# Minibinder replacements against an aconitase X swivel domain

The target is an aconitase X swivel domain-containing protein from an unclassified Mesorhizobium.

Target sequence: MISDALPILALEKPINLWGGLDPRDGTITDGGHPQRGQSIAGKVVILPGTHGSSSGVSILIDAVRRGFGPAAIVVRRPDPQIAIASLLARELYGTTLPVKVANADEYSQLEKQRSISVAHLFPSRDQNS

Starting binder sequence: DEAEEFLKKLFENLLSVIKFLIKEMQDDDNVSLEFVAKVIRVARKAKETIKVLIDSTDNSEFKKILEDYEKDLSEQIDELLVIYKEAKKKQKQ

Backbone model:
Amino acid sequence: MISDALPILALEKPINLWGGLDPRDGTITDGGHPQRGQSIAGKVVILPGTHGSSSGVSILIDAVRRGFGPAAIVVRRPDPQIAIASLLARELYGTTLPVKVANADEYSQLEKQRSISVAHLFPSRDQNS
Amino acid sequence: DEAEEFLKKLFENLLSVIKFLIKEMQDDDNVSLEFVAKVIRVARKAKETIKVLIDSTDNSEFKKILEDYEKDLSEQIDELLVIYKEAKKKQKQ
Repeated sequence: MISDALPILALEKPINLWGGLDPRDGTITDGGHPQRGQSIAGKVVILPGTHGSSSGVSILIDAVRRGFGPAAIVVRRPDPQIAIASLLARELYGTTLPVKVANADEYSQLEKQRSISVAHLFPSRDQNS
Repeated sequence: DEAEEFLKKLFENLLSVIKFLIKEMQDDDNVSLEFVAKVIRVARKAKETIKVLIDSTDNSEFKKILEDYEKDLSEQIDELLVIYKEAKKKQKQ
């Protein structure tokens, strides 16, 4: 079945998690963001960056624990705020927030796609052993 | 180096999130003992990781920063233990 494909939401600009995301439904609420009104919930989010204080990390974690977090986050470079959000979602709430650091070619391709399968985003190393 | 810069920012963000959680829990009449224990566990594990990094780095500037983070985490653990004790007293009523 191809039903394991996840929709991609490629953010056009960085997001301010503090005040720019509603954790109750995953909606982008930042009035200055071109994708205001769209939800991150259940999507593979291509994230160019984050703004704001580490208090925004708590907003993302809150969205995840409520079940309205993204299915995964893809960053071009390791992002300490996103890494801490992923760690704390797991450790404090037992929830998964997968994070991928994509190389330049992969990142650029994902920005232009509408969906991706879980297998392509996170290839299994253990499938044939 | 890039790994040291990432780790500095990682621990800065962790300390800041724990500080935020402490503030939220100090204002919360219904703090979960299980949740506070999880935050304490995360803080203690971070402190142990920092201790390993302190012992393994030859970068004196990075070491000094890590020592400051260790002190900050120790203070946060003390604050969390106070929160835990107060929540436990309320649970007994």

All structures and outcomes here come from computation, and none is a laboratory measurement.

## Phe6Asn/Leu14Val

In the binder's first helix, Phe6 rests against the target's Pro78 and Pro80, and Leu14 against its Leu88. Is Phe6Asn/Leu14Val worth making?

Probably not: predicted binding falls sharply, and the starting design remains the running best. No reliable complex emerges. Both replacements remove nonpolar surface, which may leave those target residues poorly covered.

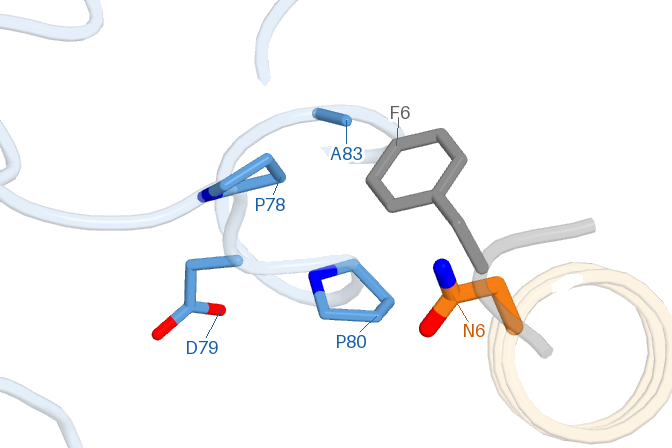
Phe6Asn by target Pro78 and Pro80, with the old side chain gray, the new one orange and target residues blue. These views use one predicted model apiece and draw its polar contacts as dashes; some don't hold up in repeat predictions, and the text doesn't count them.

## Arg41Asn/Val42Lys

In the second helix, Arg41 forms a salt bridge with target Glu91, while Val42 touches Leu88 and Glu91. Is Arg41Asn/Val42Lys a favourable change?

No, it is predicted to be strongly unfavourable, and it is dropped. The binder's placement becomes uncertain. One possible cause is lysine's long, charged side chain arriving where compact valine met a leucine.

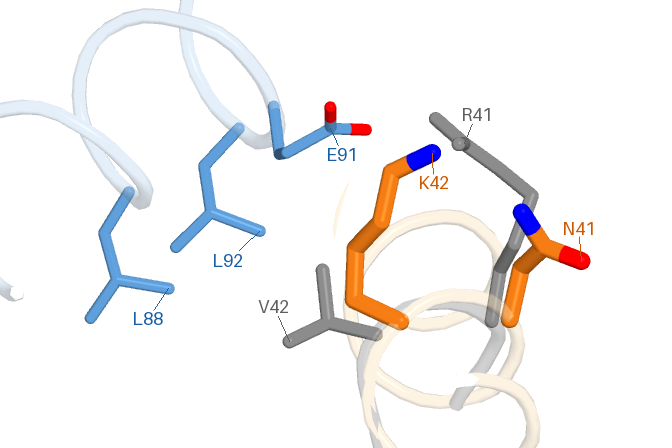
Arg41Asn/Val42Lys overlaid on the earlier pose, near target Leu88 and Glu91.

## Phe6Ile/Lys38His

Binder Phe6 covers target Pro78 and Pro80, and Lys38 lies along target Leu92. Could Phe6Ile/Lys38His give a tighter hold?

No, the modelled hold is much looser, so the running best stands. There is no trustworthy pose to inspect. Isoleucine lacks the flat ring that suits proline, and histidine lacks lysine's flexible carbon chain, so either might contribute.

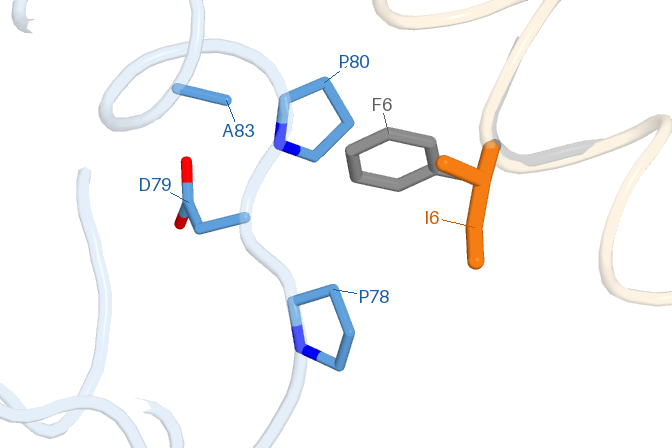
Phe6Ile superimposed on the earlier pose, beside target Pro78 and Pro80.

## Asn13Gln/Arg41Lys

The binder's Asn13 touches target Gln81 and Ile84, and its Arg41 pairs with Glu91. What is the expected outcome of Asn13Gln/Arg41Lys?

Binding is probably unchanged, and the variant is not adopted. Gln13 keeps the old partners and also reaches target Ser54. Lys41 finds no lasting contact, and binder Val39 slips off target Leu92. The salt bridge may be dispensable, or the glutamine may make up for it.

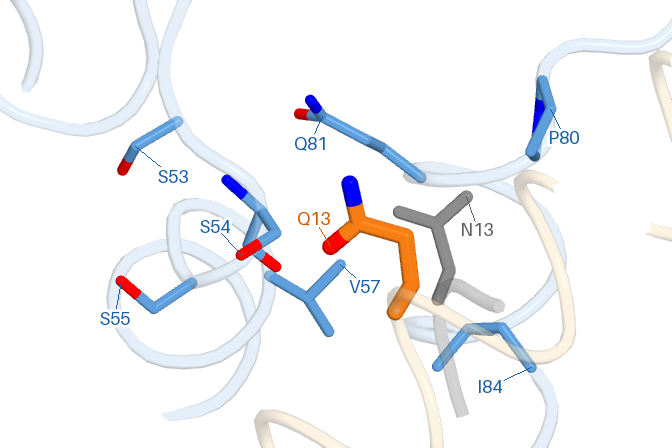
Asn13Gln among target Ser54, Gln81 and Ile84.

## Leu10Gln/Leu14Trp

Binder Leu10 sits against target Pro80 and Ile84, with Leu14 one turn along against Leu88. Would Leu10Gln/Leu14Trp pay off?

Probably not: a steep fall in binding is predicted, and the pair is discarded. The complex cannot be placed with confidence. A polar amide and a bulky ring may both be poor substitutes for leucine on this greasy surface.

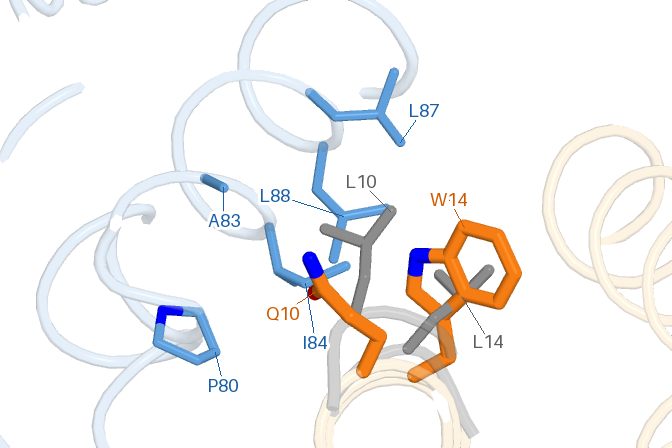
Leu10Gln/Leu14Trp near target Pro80, Ile84 and Leu88.

## Phe6Tyr/Val17Ile

The binder's Phe6 meets target Pro78 and Pro80, while its Val17 contacts Val57 and Leu88. Does Phe6Tyr/Val17Ile favour binding?

No, the prediction is unfavourable, and the running best stays. Both new residues keep the old partners, but binder Asn13 loses target Gln81 and binder Val39 loses Leu92. The added bulk may shift the helices enough to loosen contacts elsewhere.

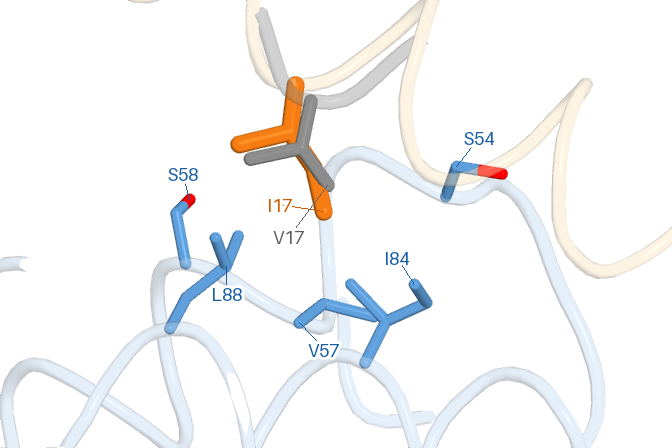
Val17Ile beside target Val57 and Leu88.

## Phe6Leu/Arg41Asn

Binder Phe6 leans on target Pro78 and Pro80, and Arg41 bridges to Glu91. Might Phe6Leu/Arg41Asn tighten the grip?

No, the predicted grip is looser, so neither replacement is kept. Leu6 still reaches both prolines. Asn41 has no stable partner, though binder Lys45 takes up the bridge to Glu91. Binder Asn13 and Val39 again lose target Gln81 and Leu92, respectively. With a bridge still present, the missing aromatic ring is a plausible cause.

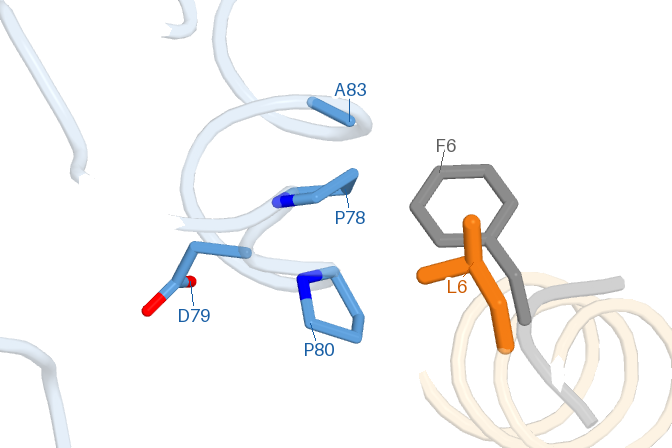
Phe6Leu against target Pro78 and Pro80.

## Val17Ile/Lys38Tyr

The binder's Val17 touches target Val57 and Leu88, and its Lys38 touches Leu92. What should we expect from Val17Ile/Lys38Tyr?

Probably much weaker binding, and the variant is set aside. No dependable binding arrangement is found. Both side chains grow bulkier, so crowding is possible, but there are no contacts to confirm it.

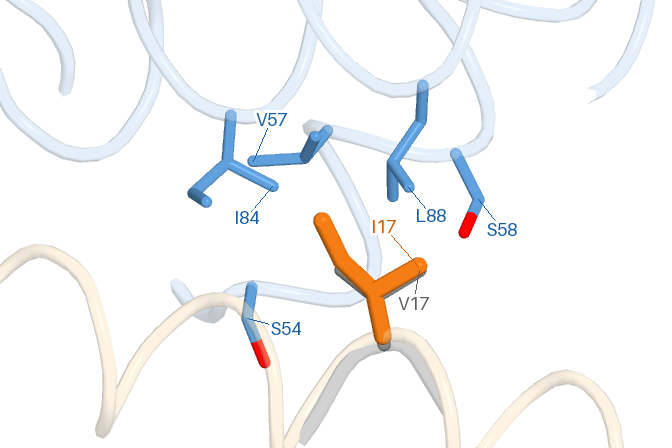
Val17Ile overlaid on the earlier pose, near target Val57 and Leu88.

## Leu10Ala/Leu14Asn

Together, binder Leu10 and Leu14 cover target Pro80, Ile84 and Leu88. Is Leu10Ala/Leu14Asn worthwhile?

Probably not: computed binding drops heavily, leaving the running best in place. The binder has no well-defined position. Alanine is short and asparagine is polar, so the pair likely strips away much of the helix's hydrophobic face.

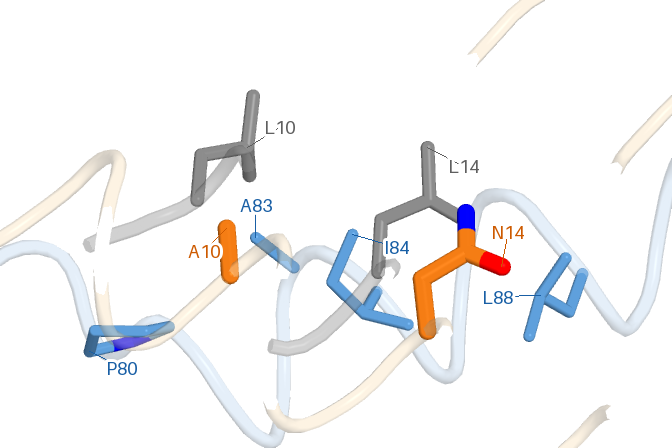
Leu10Ala/Leu14Asn by target Pro80, Ile84 and Leu88.

## Leu14Trp/Val39Ile

Binder Leu14 contacts target Leu88, and Val39, on the second helix, contacts Leu92. Is Leu14Trp/Val39Ile favourable?

No, it is modelled as highly unfavourable and goes no further. Trp14 lies against target Ile84 and Leu87 instead, Ile39 only grazes Leu92, and binder Lys45 gains a salt bridge to Glu91. The large ring may not fit where leucine does, and the new bridge evidently cannot compensate.

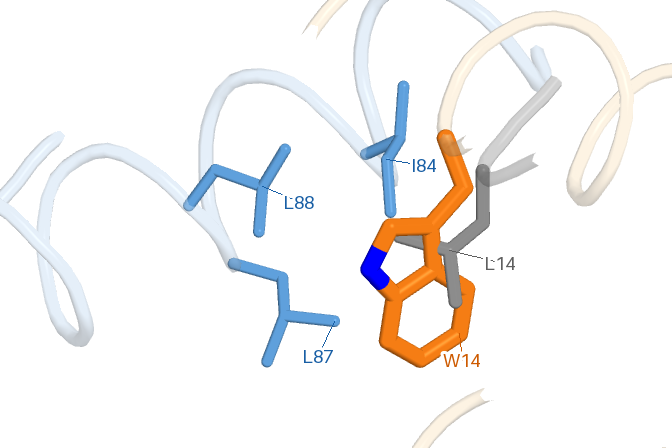
Leu14Trp with target Ile84, Leu87 and Leu88.

## Val39Ala/Arg41Val

The binder's Val39 rests on target Leu92, and its Arg41 pairs with Glu91. Could Val39Ala/Arg41Val strengthen the hold?

No, a weaker hold is predicted, and the running best is retained. Ala39 hardly reaches Leu92, and Val41 makes no persistent contact. Thinning the packing and removing the bridge together probably leaves the second helix less well seated.

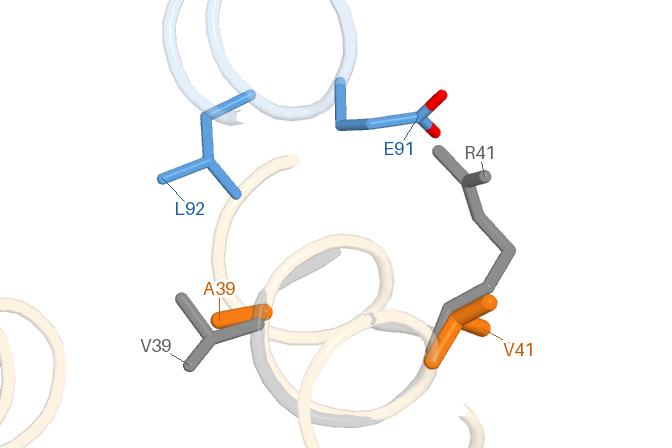
Val39Ala/Arg41Val opposite target Glu91 and Leu92.

## Phe6Asn/Leu10Asp

Binder Phe6 and Leu10 both touch target Pro80, with Phe6 also on Pro78 and Leu10 on Ile84. How is Phe6Asn/Leu10Asp expected to fare?

Binding is probably greatly diminished, so the pair is rejected. No credible pose results. Burying an amide and a negative charge against proline and isoleucine would cost them their water and offer little in return.

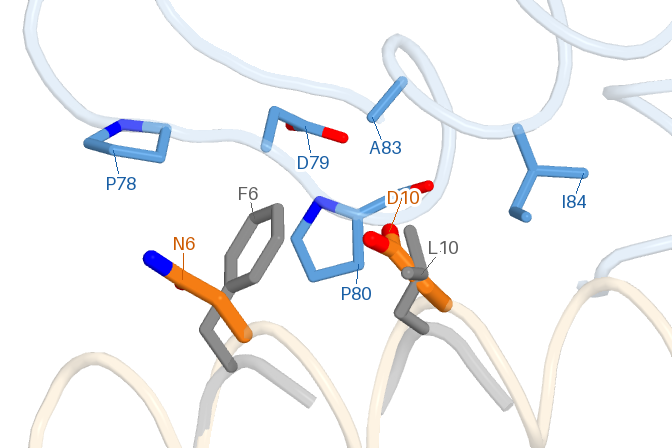
Phe6Asn/Leu10Asp superimposed on the earlier pose, by target Pro78, Pro80 and Ile84.

## Leu10Thr/Leu14Gln

The binder's Leu10 meets target Pro80 and Ile84, and its Leu14 meets Leu88. Is there anything to gain from Leu10Thr/Leu14Gln?

Probably not: binding is predicted to fall, and the running best holds. Both new residues touch only Ile84. Binder Asn13 gains a hydrogen bond to the backbone of target Pro80, while binder Val39 loses Leu92. The hydrogen bond seems not to repay the lost nonpolar packing.

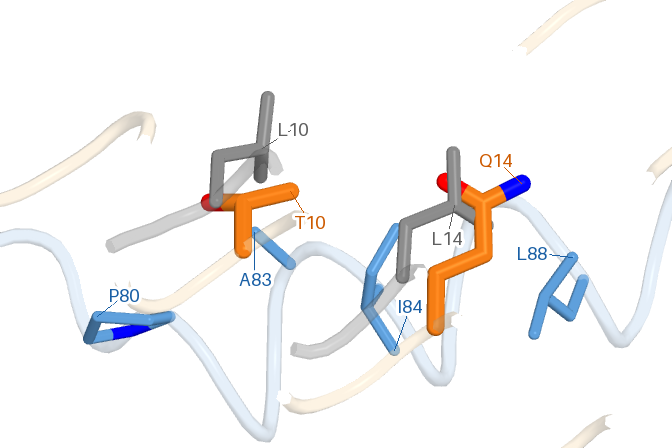
Leu10Thr/Leu14Gln near target Pro80, Ile84 and Leu88.

## Leu14Tyr/Val17Ile

Binder Leu14 and Val17 share target Leu88, and Val17 also touches Val57. Would Leu14Tyr/Val17Ile be a favourable change?

No, the computed result is very unfavourable, and it is not carried forward. Tyr14 moves to target Ile84, Ile17 adds Ile84 to the old partners, and binder Val39 loses Leu92. Enlarging neighbouring side chains may overfill this part of the interface.

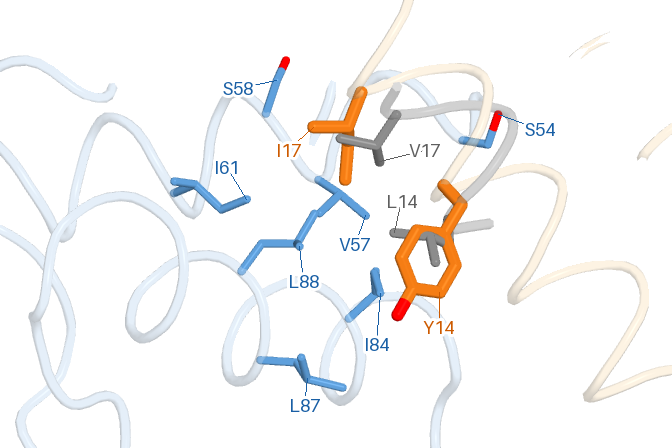
Leu14Tyr/Val17Ile among target Val57, Ile84 and Leu88.

## Leu14Lys/Phe20Trp

The binder's Leu14 lies against target Leu88, and its Phe20 against Ser58. Can Leu14Lys/Phe20Trp make the binder hold on more tightly?

No, the modelled hold is far looser, so the running best is unchanged. The binder adopts a different pose, with Lys14 touching target Leu87 and bridging to Glu91, and Trp20 against Ser54, Pro80 and Ile84. The new charge and larger ring may be incompatible with the original fit.

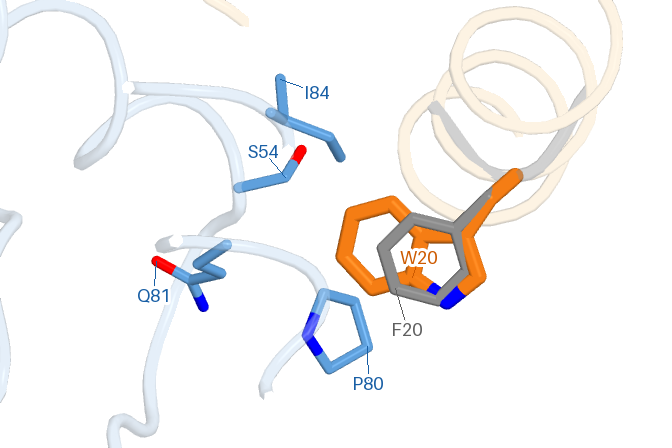
Phe20Trp near target Ser54, Pro80 and Ile84, with the old binder overlaid on the new pose.

## Asn13Asp/Val42Asp

Binder Asn13 contacts target Gln81 and Ile84, while Val42 contacts Leu88 and Glu91. What is the likely result of Asn13Asp/Val42Asp?

Predicted binding is severely reduced, and the variant is abandoned. Where the binder would sit is unclear. Each aspartate would put a charge beside a hydrophobic target residue, and Asp42 could also repel Glu91.

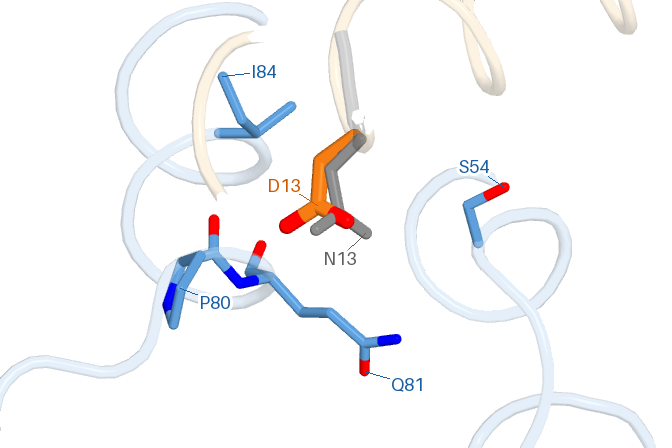
Asn13Asp overlaid on the earlier pose, near target Gln81 and Ile84.

## Lys9Met/Arg41Asn

The binder's Lys9 touches target Pro80, and its Arg41 bridges to Glu91. Is Lys9Met/Arg41Asn worth it?

Not for binding: no real change is expected, and the running best stays. Met9 keeps the Pro80 contact, suggesting that chain length matters more than charge there. Asn41 has no consistent partner, a further sign that the bridge contributes little.

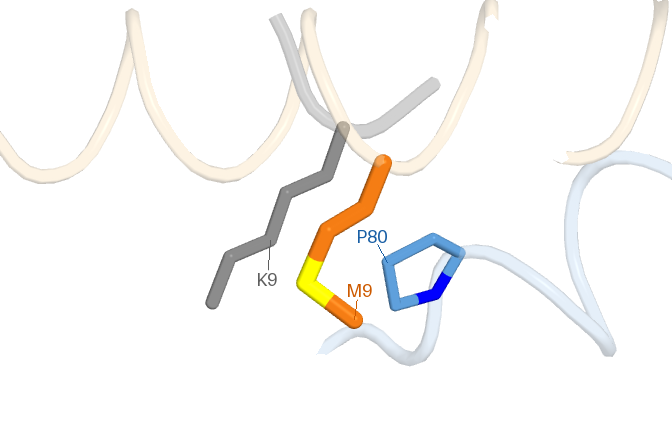
Lys9Met beside target Pro80.

## Val17Ser/Phe35Leu

Binder Val17 contacts target Val57 and Leu88, and Phe35, in the second helix, contacts Leu92 and Tyr93. Is Val17Ser/Phe35Leu favourable for binding?

Yes, it is predicted to be favourable, and it becomes the running best. Leu35 keeps both partners, Ser17 only brushes target Ser54, Val57, Ile84 and Leu88, and binder Leu14 leaves Leu88. These contacts do not explain the gain. Smaller side chains might let the helices settle better, consistent with the losses whenever Ile17 appears, but neither replacement is tested alone.

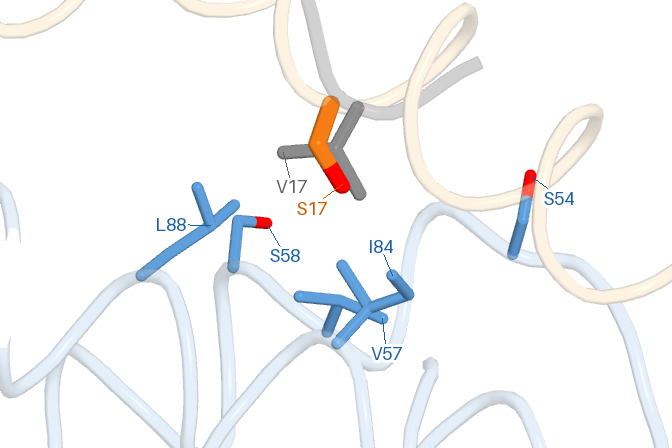
Val17Ser near target Ser54, Val57, Ile84 and Leu88.

## Asn13Thr/Phe20Asn

In the new running best, binder Asn13 touches target Ser54, Gln81 and Ile84, and Phe20 touches Ser58. Could Asn13Thr/Phe20Asn give a tighter hold?

Yes, a tighter hold is predicted, and this variant takes over as the running best. Thr13 keeps the same partners, and Asn20 forms a hydrogen bond to target Ser55. Threonine's methyl and hydroxyl plausibly suit its mixed surroundings, while an amide may suit the serines better than a phenyl ring. The credit could belong to either or both.

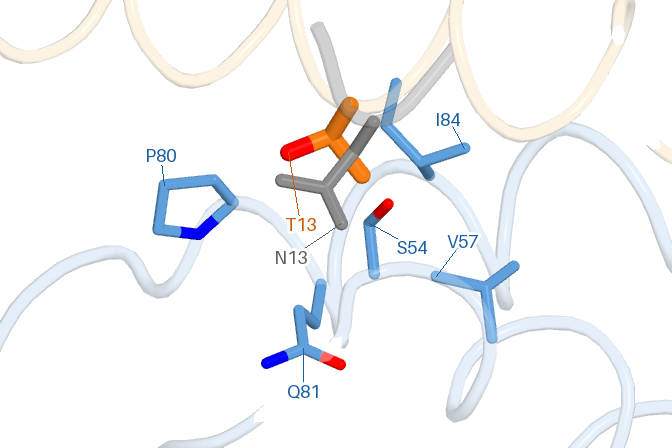
Asn13Thr among target Ser54, Gln81 and Ile84.

## What this target wants from a binder

The best design overall carries Asn13Thr/Val17Ser/Phe20Asn/Phe35Leu. It is predicted to bind far better than the starting design, with a confidently modelled interface.

Final sequence: DEAEEFLKKLFETLLSSIKNLIKEMQDDDNVSLELVAKVIRVARKAKETIKVLIDSTDNSEFKKILEDYEKDLSEQIDELLVIYKEAKKKQKQ

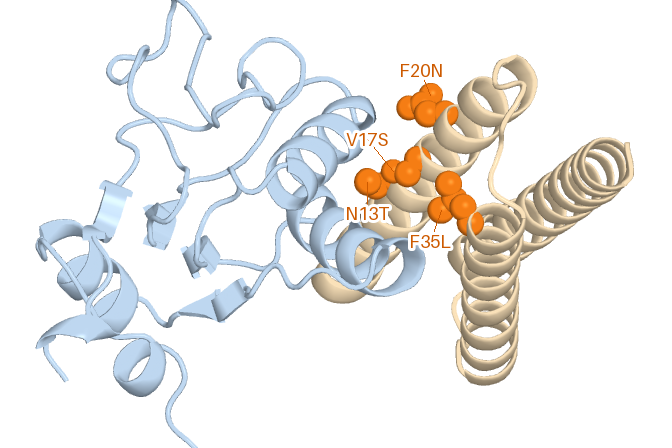
The whole final complex, with the target pale blue, the binder pale orange and side chains that differ from the start as orange spheres.

The predictions favour a nonpolar stretch on the binder's first helix. Phe6 covers target Pro78, Asp79 and Pro80, while Leu10 and Leu14 meet Ile84. Every variant that alters one of these three fares worse, although replacements always come in pairs. Position 9 appears to accept either lysine or methionine against Pro80.

Further along, the predictions favour small or polar side chains. Binder Thr13 sits by target Ser54, Gln81 and Ile84, Ser16 hydrogen-bonds to Ser54, and Asn20 to Ser55. At position 17, serine features in a predicted gain and isoleucine only in losses.

On the second helix, the favoured design offers moderate nonpolar packing: binder Leu35 against target Leu92 and Tyr93, Lys38 and Val39 against Leu92, and Val42 against Glu91. Arg41's salt bridge looks optional and is absent from the final interface.

The predictions argue against charges at binder positions 10, 14 and 42, rings at 14 and 38, and extra bulk at 17. Throughout, they favour side chains that match the local size and polarity of the target over those that simply touch more of it.